# Fitting a nanobody to a DNA repair methyltransferase

The target, methylated-DNA--protein-cysteine methyltransferase from Rhodospirillales: MDTAEVTIDSPFGALLLRASDEAITRLTWLMEEDGALRHAPNASRPLERPNSPAHKLLAEATRQLEAYFEGTLRDFALPLAPAGTAFQRRVWHEMAKIPYGETMTYGQLADKSDSVARAVGGACGANPIPIIIPCHRVLGGGGKLGGFSGGLGPDSKRALLEHEGVLTPGFGF

The starting nanobody: QVQLQESGGGLVQAGGSLRLSCAASGSIGSKNWMTWYRQAPGKQREWVATMDADGRTLYASSVEGRFTLSRDNAKNTVYLQMNSLKPEDTAVYYCNLFEGITRYWGQGTQVTVSS

The two are predicted to dock like this:
């Protein structure tokens, strides 16, 4: 059960991060009512247990995310507990191995997960911890961008790939 | 494959000390988090102390100042030095390792503190 949350500003919009006392469990974009990205986070709710393991974990996750946004961290080192089926967790496990600045096709990820591309695509879309579990690094065949469930959808995926040097900034679609 | 083995538990008088070890066998990466939990009879498992991937340590308020984590990377072993032990520290102590999404547990080692 999640026992803490924190809001983090980022170049990709404000993010809500949730943790249990054991692990990070969820990362979501905060959106304005009109569907735009929020760029200044609302005040976070008061923490119920300010020195709990969950709060310390969120503080470290915040530090790593800020370093990622600044371009000084490429590999997250955090305990992760994304809720899902055994199949979904297998896919997320393989997805997490894709290095910064590299990509994999849905078909390649399916081979590593003993599955097929359509089923793997569903699992990618269900990823509860985007950015840290790098679903943005999974592309369609022929370099097609594919879908993305967070933020502004494909636009946020493209922004993350530009940040990592996979795409050239200003590359249009 | 990673297996965790705790050791160092036992019976000690209040005010005494013990050092628990958690040795990881098999191939582990450098990006792991090692956590000690404890569980007294009839109680929920509780967090004791964590060492993150960079070696930073974090302690429950009930043990801060009395317990100290350290690591020997050559032996893939994390130690929990427990000083000034109290009867309420009596529990089975479990070691846990997280590497990304993958979690490993040890079998536990009993610590008993007599008054």

The site centres on a largely nonpolar target loop, Ala77 to Pro82. Around it lie a helix bearing Lys56, Glu60 and Arg63, another bearing Arg89, Trp92 and His93, and a loop bearing Glu22. Numbering is sequential along each chain, not by an antibody scheme.

All structures and outcomes here are computed predictions about the interface, not measurements. Each trial changes binder residues in the current lead, initially the starting nanobody, and only improvements carry forward.

## The central loop and its charged borders

Trial 1. Binder Gly100, in CDR3, shares a backbone hydrogen bond with target Leu80. What does G100V do to complex formation?

Prediction: It is strongly disfavoured, and no reliable pose emerges. Valine branches close to the backbone and may crowd the spot where the chains meet.

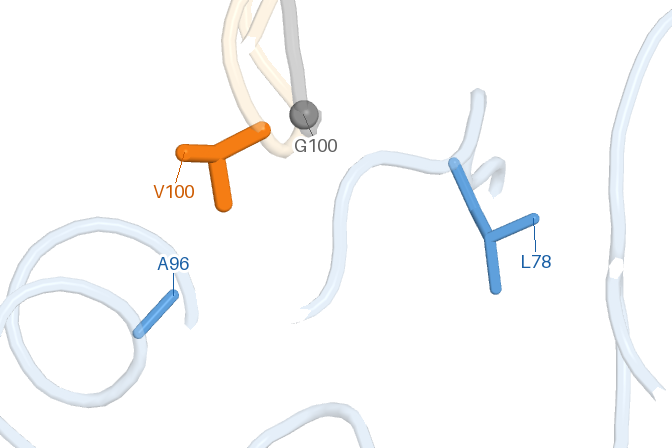
G100V beside target Leu78 and Ala96, with the old residue gray, the new one orange and the target blue. Each close-up shows one of several predicted models, with close polar atoms joined by dashes; the discussion ignores those that don't recur across predictions.

Trial 2. Binder Trp33, in CDR1, rests against target Leu57, Glu60, Leu78 and Pro79 and hydrogen-bonds to the Ala77 backbone. Should we worry about W33Y?

Prediction: Yes, binding is expected to worsen greatly, with no dependable placement. Tyrosine probably cannot reproduce both the broad indole surface and its precisely placed hydrogen-bond donor.

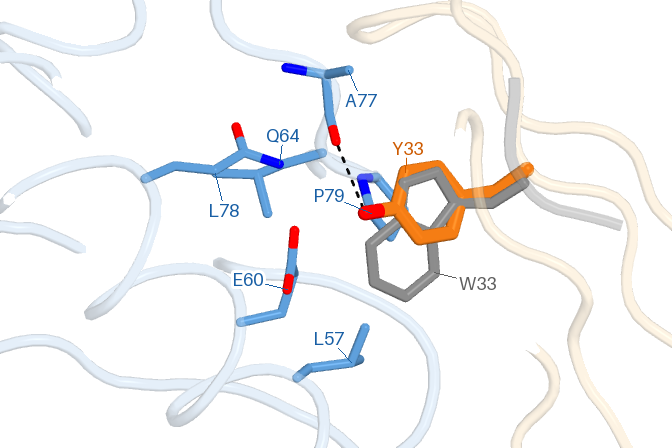
W33Y among target Leu57, Glu60, Ala77, Leu78 and Pro79.

Trial 3. Binder Arg56, in CDR2, sits near another positive charge, target Arg63. How does R56W alter binding?

Prediction: It severely erodes modelled binding and leaves the pose uncertain. Any relief from repulsion is perhaps outweighed by a rigid ring fitting this charged surface poorly.

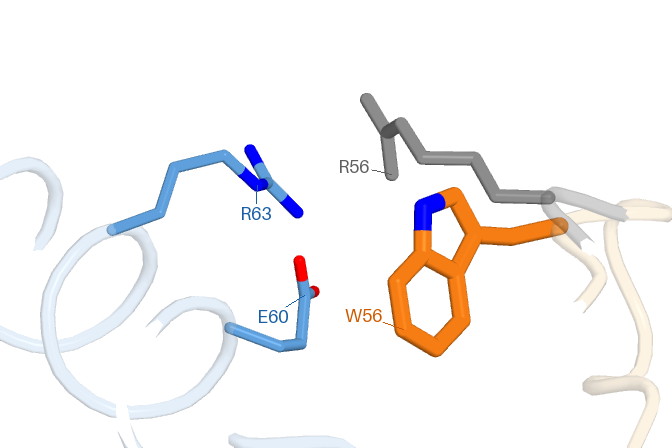
R56W near target Glu60 and Arg63.

Trial 4. Binder Asp52 lies near target Glu60, while binder Phe98 covers target Glu22, Ala23 and Pro79. Binder Gly100 bonds to target Leu80, and binder Thr102 grazes target His93. What follows for the complex from D52E, F98N, G100D and T102F?

Prediction: Its formation is strongly disfavoured, with no settled arrangement. Losing the ring at 98 or crowding position 100 could contribute, but neither is isolated.

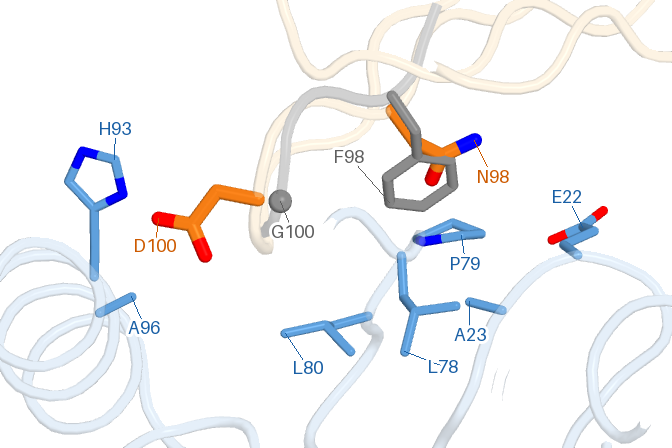
G100D and F98N with target Glu22, Ala23, Pro79 and Leu80.

Trial 5. Binder Asp52, in CDR2, faces the like charge of target Glu60, and binder Arg103, in CDR3, forms a salt bridge with target Glu22. Do D52N and R103S put binding at risk?

Prediction: Yes, computed binding falls sharply. Asn52 only brushes target Glu60 and Gln64, and Ser103 has no lasting partner. Binder Arg56 and Ile101 gain packing, but binder Trp33 loses its hydrogen bond and Asp54 its bridge to target Arg63. The lost polar links plausibly outweigh the gains.

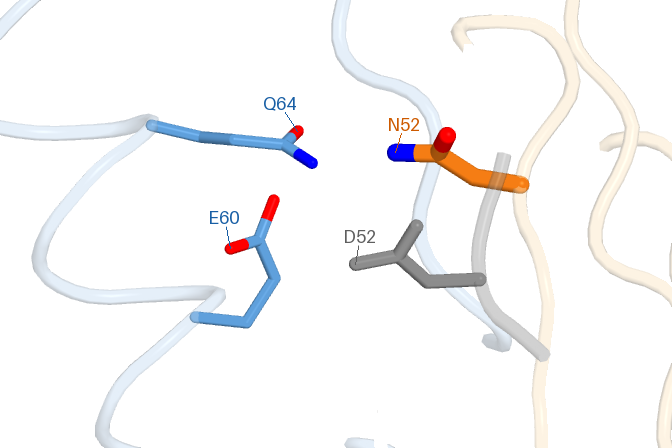
D52N beside target Glu60 and Gln64.

Trial 6. Binder Lys31 leans on target Ala77, which binder Ala53 just reaches. Binder Leu58 meets target Lys56, and binder Arg103 pairs with target Glu22. How do K31Y, A53D, L58D and R103S affect binding?

Prediction: They greatly weaken expected binding, and no convincing pose remains. The Glu22 bridge is again removed, though any of these changes could share the blame.

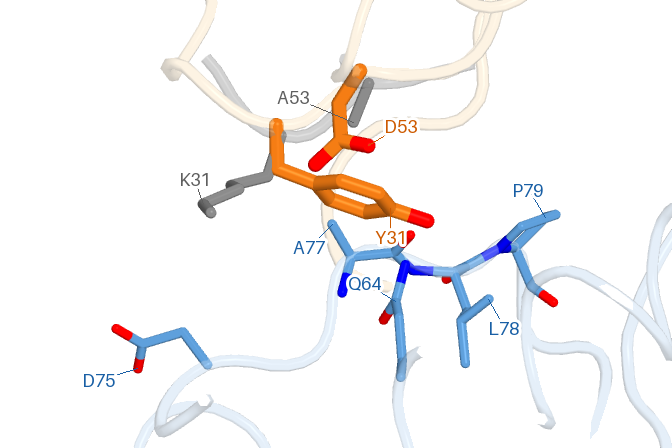
K31Y and A53D, laid onto the earlier design's pose, near target Gln64, Asp75 and Ala77.

## Around target His93 and Lys56

Trial 7. Binder Ile101, in CDR3, nestles against target Leu80, Pro82 and Trp92. What does I101Y mean for complex formation?

Prediction: It is heavily disfavoured, and the binder cannot be placed reliably. This nonpolar patch may lack room for a stiff aromatic ring.

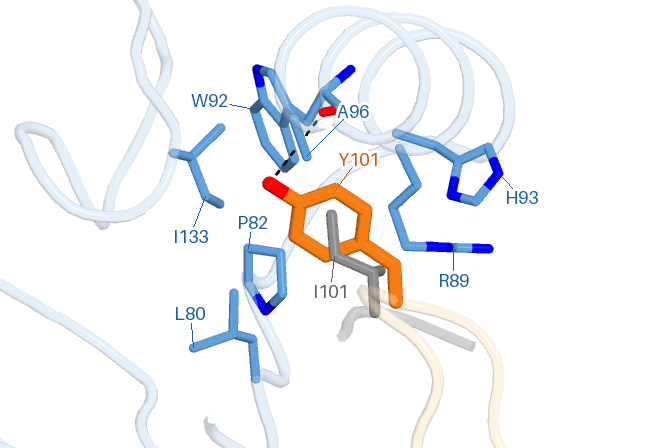
I101Y among target Leu80, Pro82, Trp92 and His93.

Trial 8. Binder Thr102 makes only glancing contact with target His93. Is T102D cause for concern?

Prediction: No, binding is expected to improve. Asp102 hydrogen-bonds to target His93, probably because its carboxylate offers the imidazole a well-placed acceptor. T102D joins the current lead.

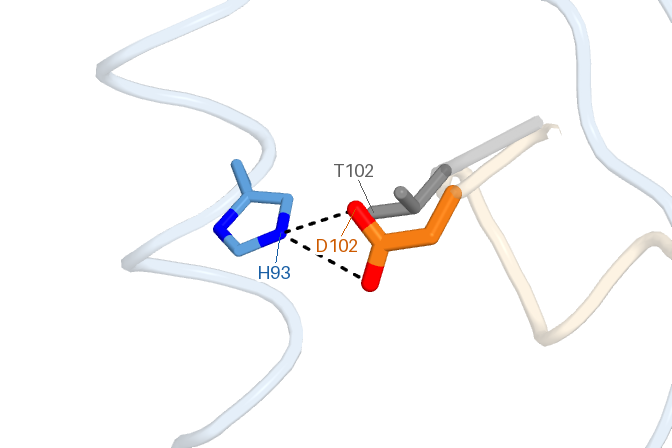
T102D beside target His93.

Trial 9. Binder Asp54 bridges to target Arg63 but lies near acidic Glu60. Binder Leu58 touches target Lys56, binder Phe98 covers target Ala23 and Pro79, and binder Arg103 pairs with target Glu22. How do D54G, L58E, F98H and R103K shift binding?

Prediction: They boost modelled binding, and all are kept. Glu58 adds a salt bridge to target Lys56, while His98 retains target Pro79 and hydrogen-bonds to the Leu80 backbone. Lys103 preserves the Glu22 bridge, and Gly54 makes no steady contact.

Binder Gly100 also gains a backbone bond to target Leu78, and binder Ile101 reaches target His93. Better polar pairing probably helps, though no single change can claim the gain.

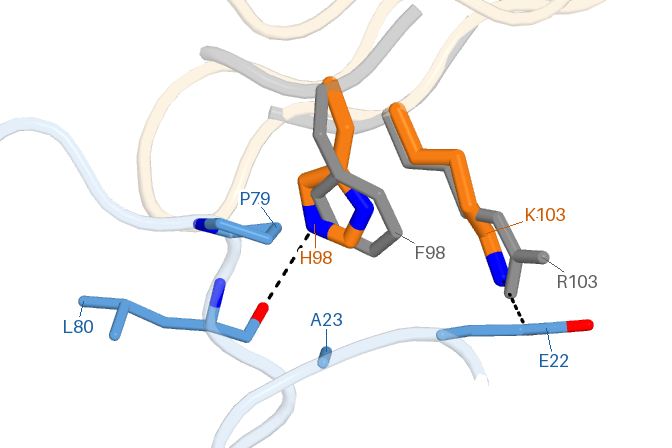
F98H and R103K with target Glu22, Ala23, Pro79 and Leu80.

Trial 10. Binder Glu58 pairs with target Lys56, and binder Ile101 touches target Leu80, Pro82, Trp92 and His93. How does the complex fare with E58L and I101T?

Prediction: Its formation is disfavoured. Leu58 lies against target Ser52 and Lys56 without a salt bridge, and binder Trp47 loses contact with that lysine. The smaller Thr101 keeps only target Leu80 and Pro82. Both lost charge pairing and thinner packing may matter.

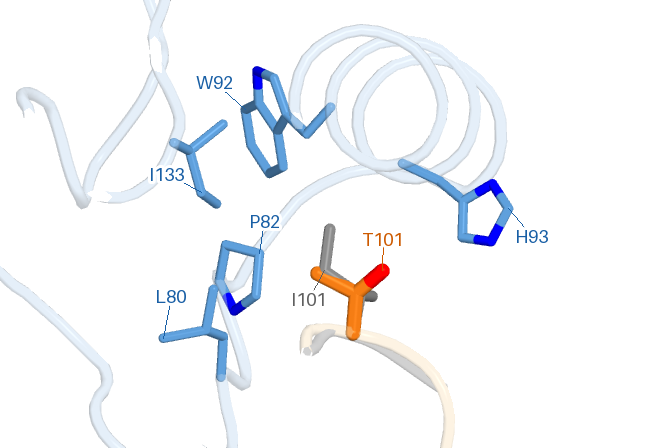
I101T among target Leu80, Pro82, Trp92 and His93.

## The Glu60 helix and the central loop

Trial 11. Binder Trp33 spans target Leu57, Glu60 and the central loop, and binder Tyr59 skims target Lys56. Binder Ile101 and Asp102 both meet target His93. Should W33Y, Y59R, I101F and D102G worry us?

Prediction: Yes, expected binding is far poorer, with no trustworthy pose. W33Y, already damaging alone, may suffice, and glycine also removes the side chain that bonds to His93.

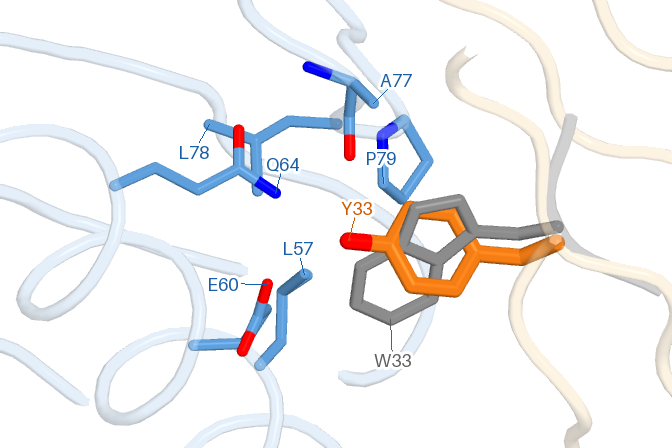
W33Y, laid onto the earlier design's pose, near target Leu57, Glu60 and Pro79.

Trial 12. Binder Trp33 bonds to target Ala77, while binder Arg56, Glu58 and Lys103 now bridge to target Glu60, Lys56 and Glu22, respectively. What do W33Y, R56S, E58R and K103R do to binding?

Prediction: They sharply erode computed binding, leaving the pose unresolved. Besides the loss of tryptophan, likely costs are the missing charge at binder position 56 and an arginine facing target Lys56.

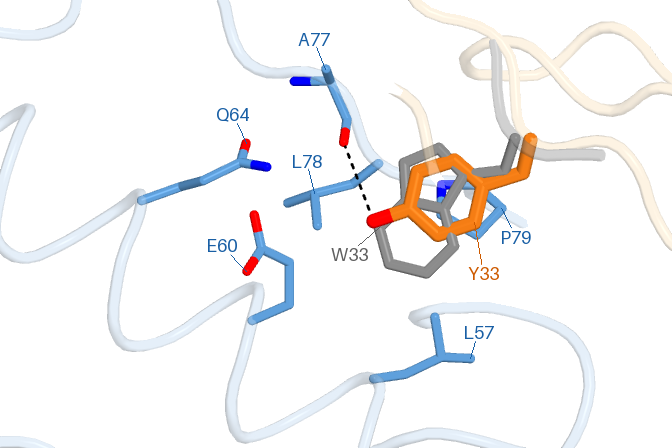
W33Y with target Leu57, Glu60, Ala77 and Leu78.

Trial 13. Binder Trp33 and, faintly, Ala53 touch target Ala77. Binder Asp52 neighbours target Glu60, and binder Glu58 pairs with target Lys56. What happens to complex formation with W33Y, D52L, A53P and E58R?

Prediction: It is strongly disfavoured, and no clear binding mode appears. W33Y and the charge reversal are plausible causes, so little can be learned about D52L or A53P.

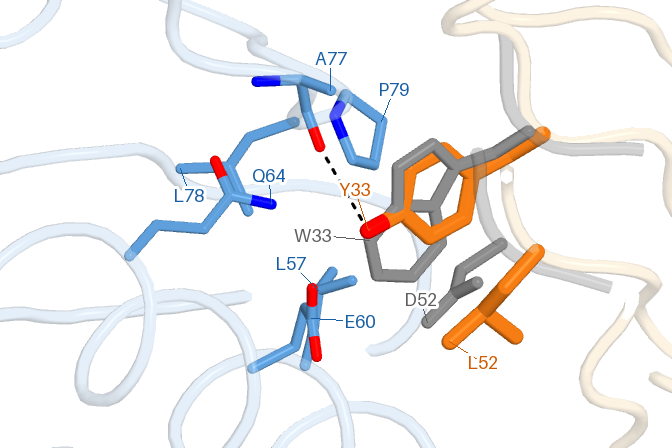
W33Y and D52L near target Leu57, Glu60, Gln64 and Ala77.

Trial 14. Binder His98 rests on target Pro79 and hydrogen-bonds to the Leu80 backbone. Could H98N harm binding?

Prediction: Yes, binding is predicted to worsen. Asn98 keeps the Pro79 contact but loses the bond. Polarity alone seems insufficient without histidine's reach and geometry.

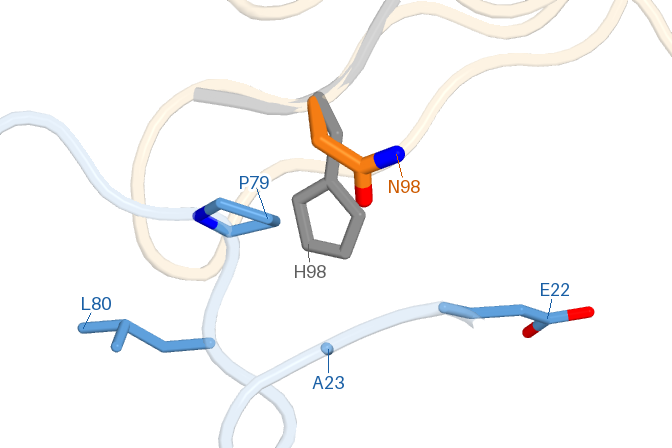
H98N beside target Pro79 and Leu80.

Trial 15. Binder Trp33 and Arg56 both contact target Glu60. Binder Gly100 bonds to target Leu78 and Leu80, and binder Asp102 to target His93. How does binding respond to W33F, R56K, G100Q and D102E?

Prediction: Modelled binding weakens. Phe33 loses target Glu60 and the Ala77 bond, and binder Lys56 lacks the Glu60 bridge. Gln100 keeps only the Leu80 bond, and Glu102 touches target His93 without bonding. These losses apparently outweigh a new bridge from binder Lys31 to target Asp75.

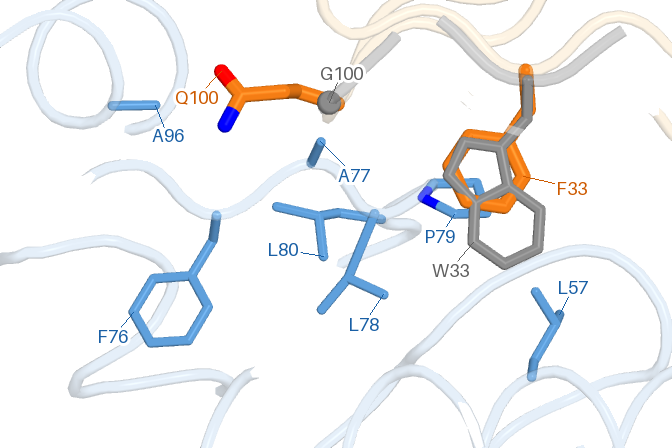
W33F and G100Q with target Leu57, Ala77, Leu78 and Leu80.

## The flanking helices

Trial 16. Binder Trp33 and Arg56 meet target Glu60, binder Ile101 sits in the patch around target Trp92, and binder Asp102 bonds to target His93. What do W33F, R56D, I101W and D102T mean for the complex?

Prediction: Its formation is heavily disfavoured, without a credible pose. An acid facing Glu60, excess bulk at 101 and lost hydrogen bonds could each contribute.

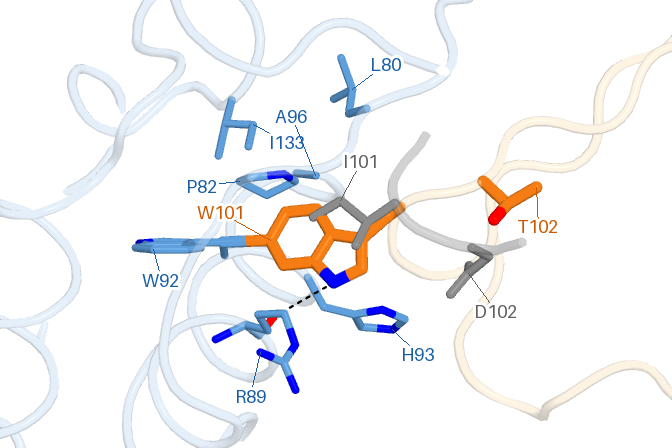
I101W and D102T near target Pro82, Arg89, Trp92 and His93.

Trial 17. Binder Asp52 still faces target Glu60, and binder Ile101 touches target Leu80, Pro82, Trp92 and His93. Should we worry about D52L with I101M?

Prediction: No, binding is expected to strengthen, and both enter the current lead. Leu52 lies against target Glu60, while Met101 trades target Leu80 for Arg89 and keeps the rest. Reduced repulsion and methionine's flexible reach may both help, but their shares are unknown.

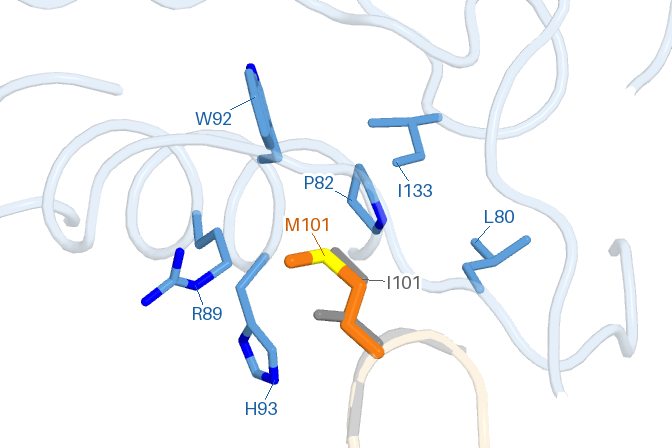
I101M among target Pro82, Arg89, Trp92 and His93.

Trial 18. Binder Lys31 leans on target Ala77, and binder Arg56 bridges to target Glu60 near Arg63. How do K31G and R56I alter binding?

Prediction: They greatly erode computed binding. Gly31 scarcely reaches target Ala77, Ile56 only brushes target Arg63, and binder Leu52 loses its Glu60 contact. The arginine's bridge may be worth more than its repulsion costs, although K31G could also contribute.

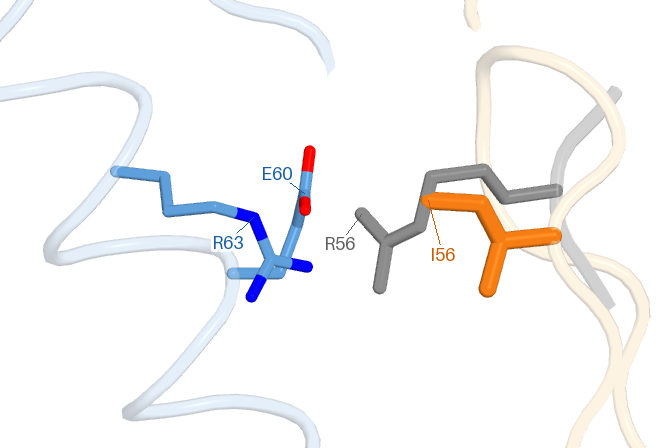
R56I near target Glu60 and Arg63.

## The whole interface

The best design, from trial 17, carries D52L, D54G, L58E, F98H, I101M, T102D and R103K. It is predicted to bind far better than the start, with a confidently modelled interface.

Its sequence: QVQLQESGGGLVQAGGSLRLSCAASGSIGSKNWMTWYRQAPGKQREWVATMLAGGRTEYASSVEGRFTLSRDNAKNTVYLQMNSLKPEDTAVYYCNLHEGMDKYWGQGTQVTVSS

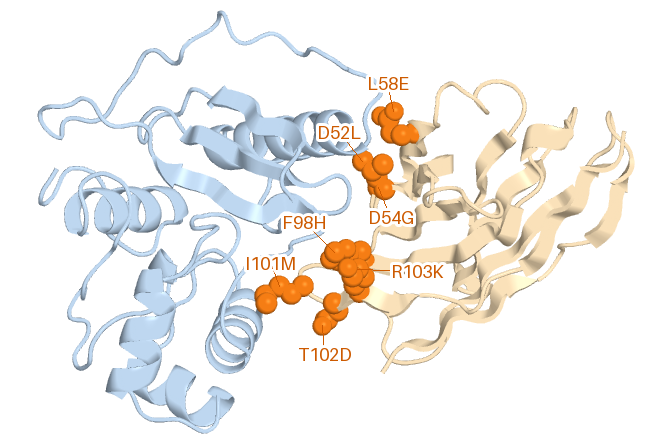
The final complex, with the target pale blue, the binder pale orange and side chains that differ from the start as orange spheres.

At the target's central loop, the predictions favor binder residues that engage the backbone: Trp33 with its broad ring, His98 with its polar reach, and compact Gly100. Binder Lys31 adds packing there, as framework Trp47 does at target Pro53 and Lys56. Near target Trp92, they favor a nonpolar, nonaromatic side chain at 101, such as methionine or isoleucine.

Around the edges they favor matched partners: binder Arg56 and uncharged Leu52 at target Glu60, binder Glu58 at target Lys56, binder Asp102 at target His93, and a positive residue at 103 for target Glu22. Much of that support comes from combined changes.

Single changes argue against tyrosine at binder position 33 or 101, tryptophan at 56, asparagine at 98 and valine at 100. Combined changes also suggest avoiding other rings at 101 and the loss or reversal of charge at 56, 58 or 103.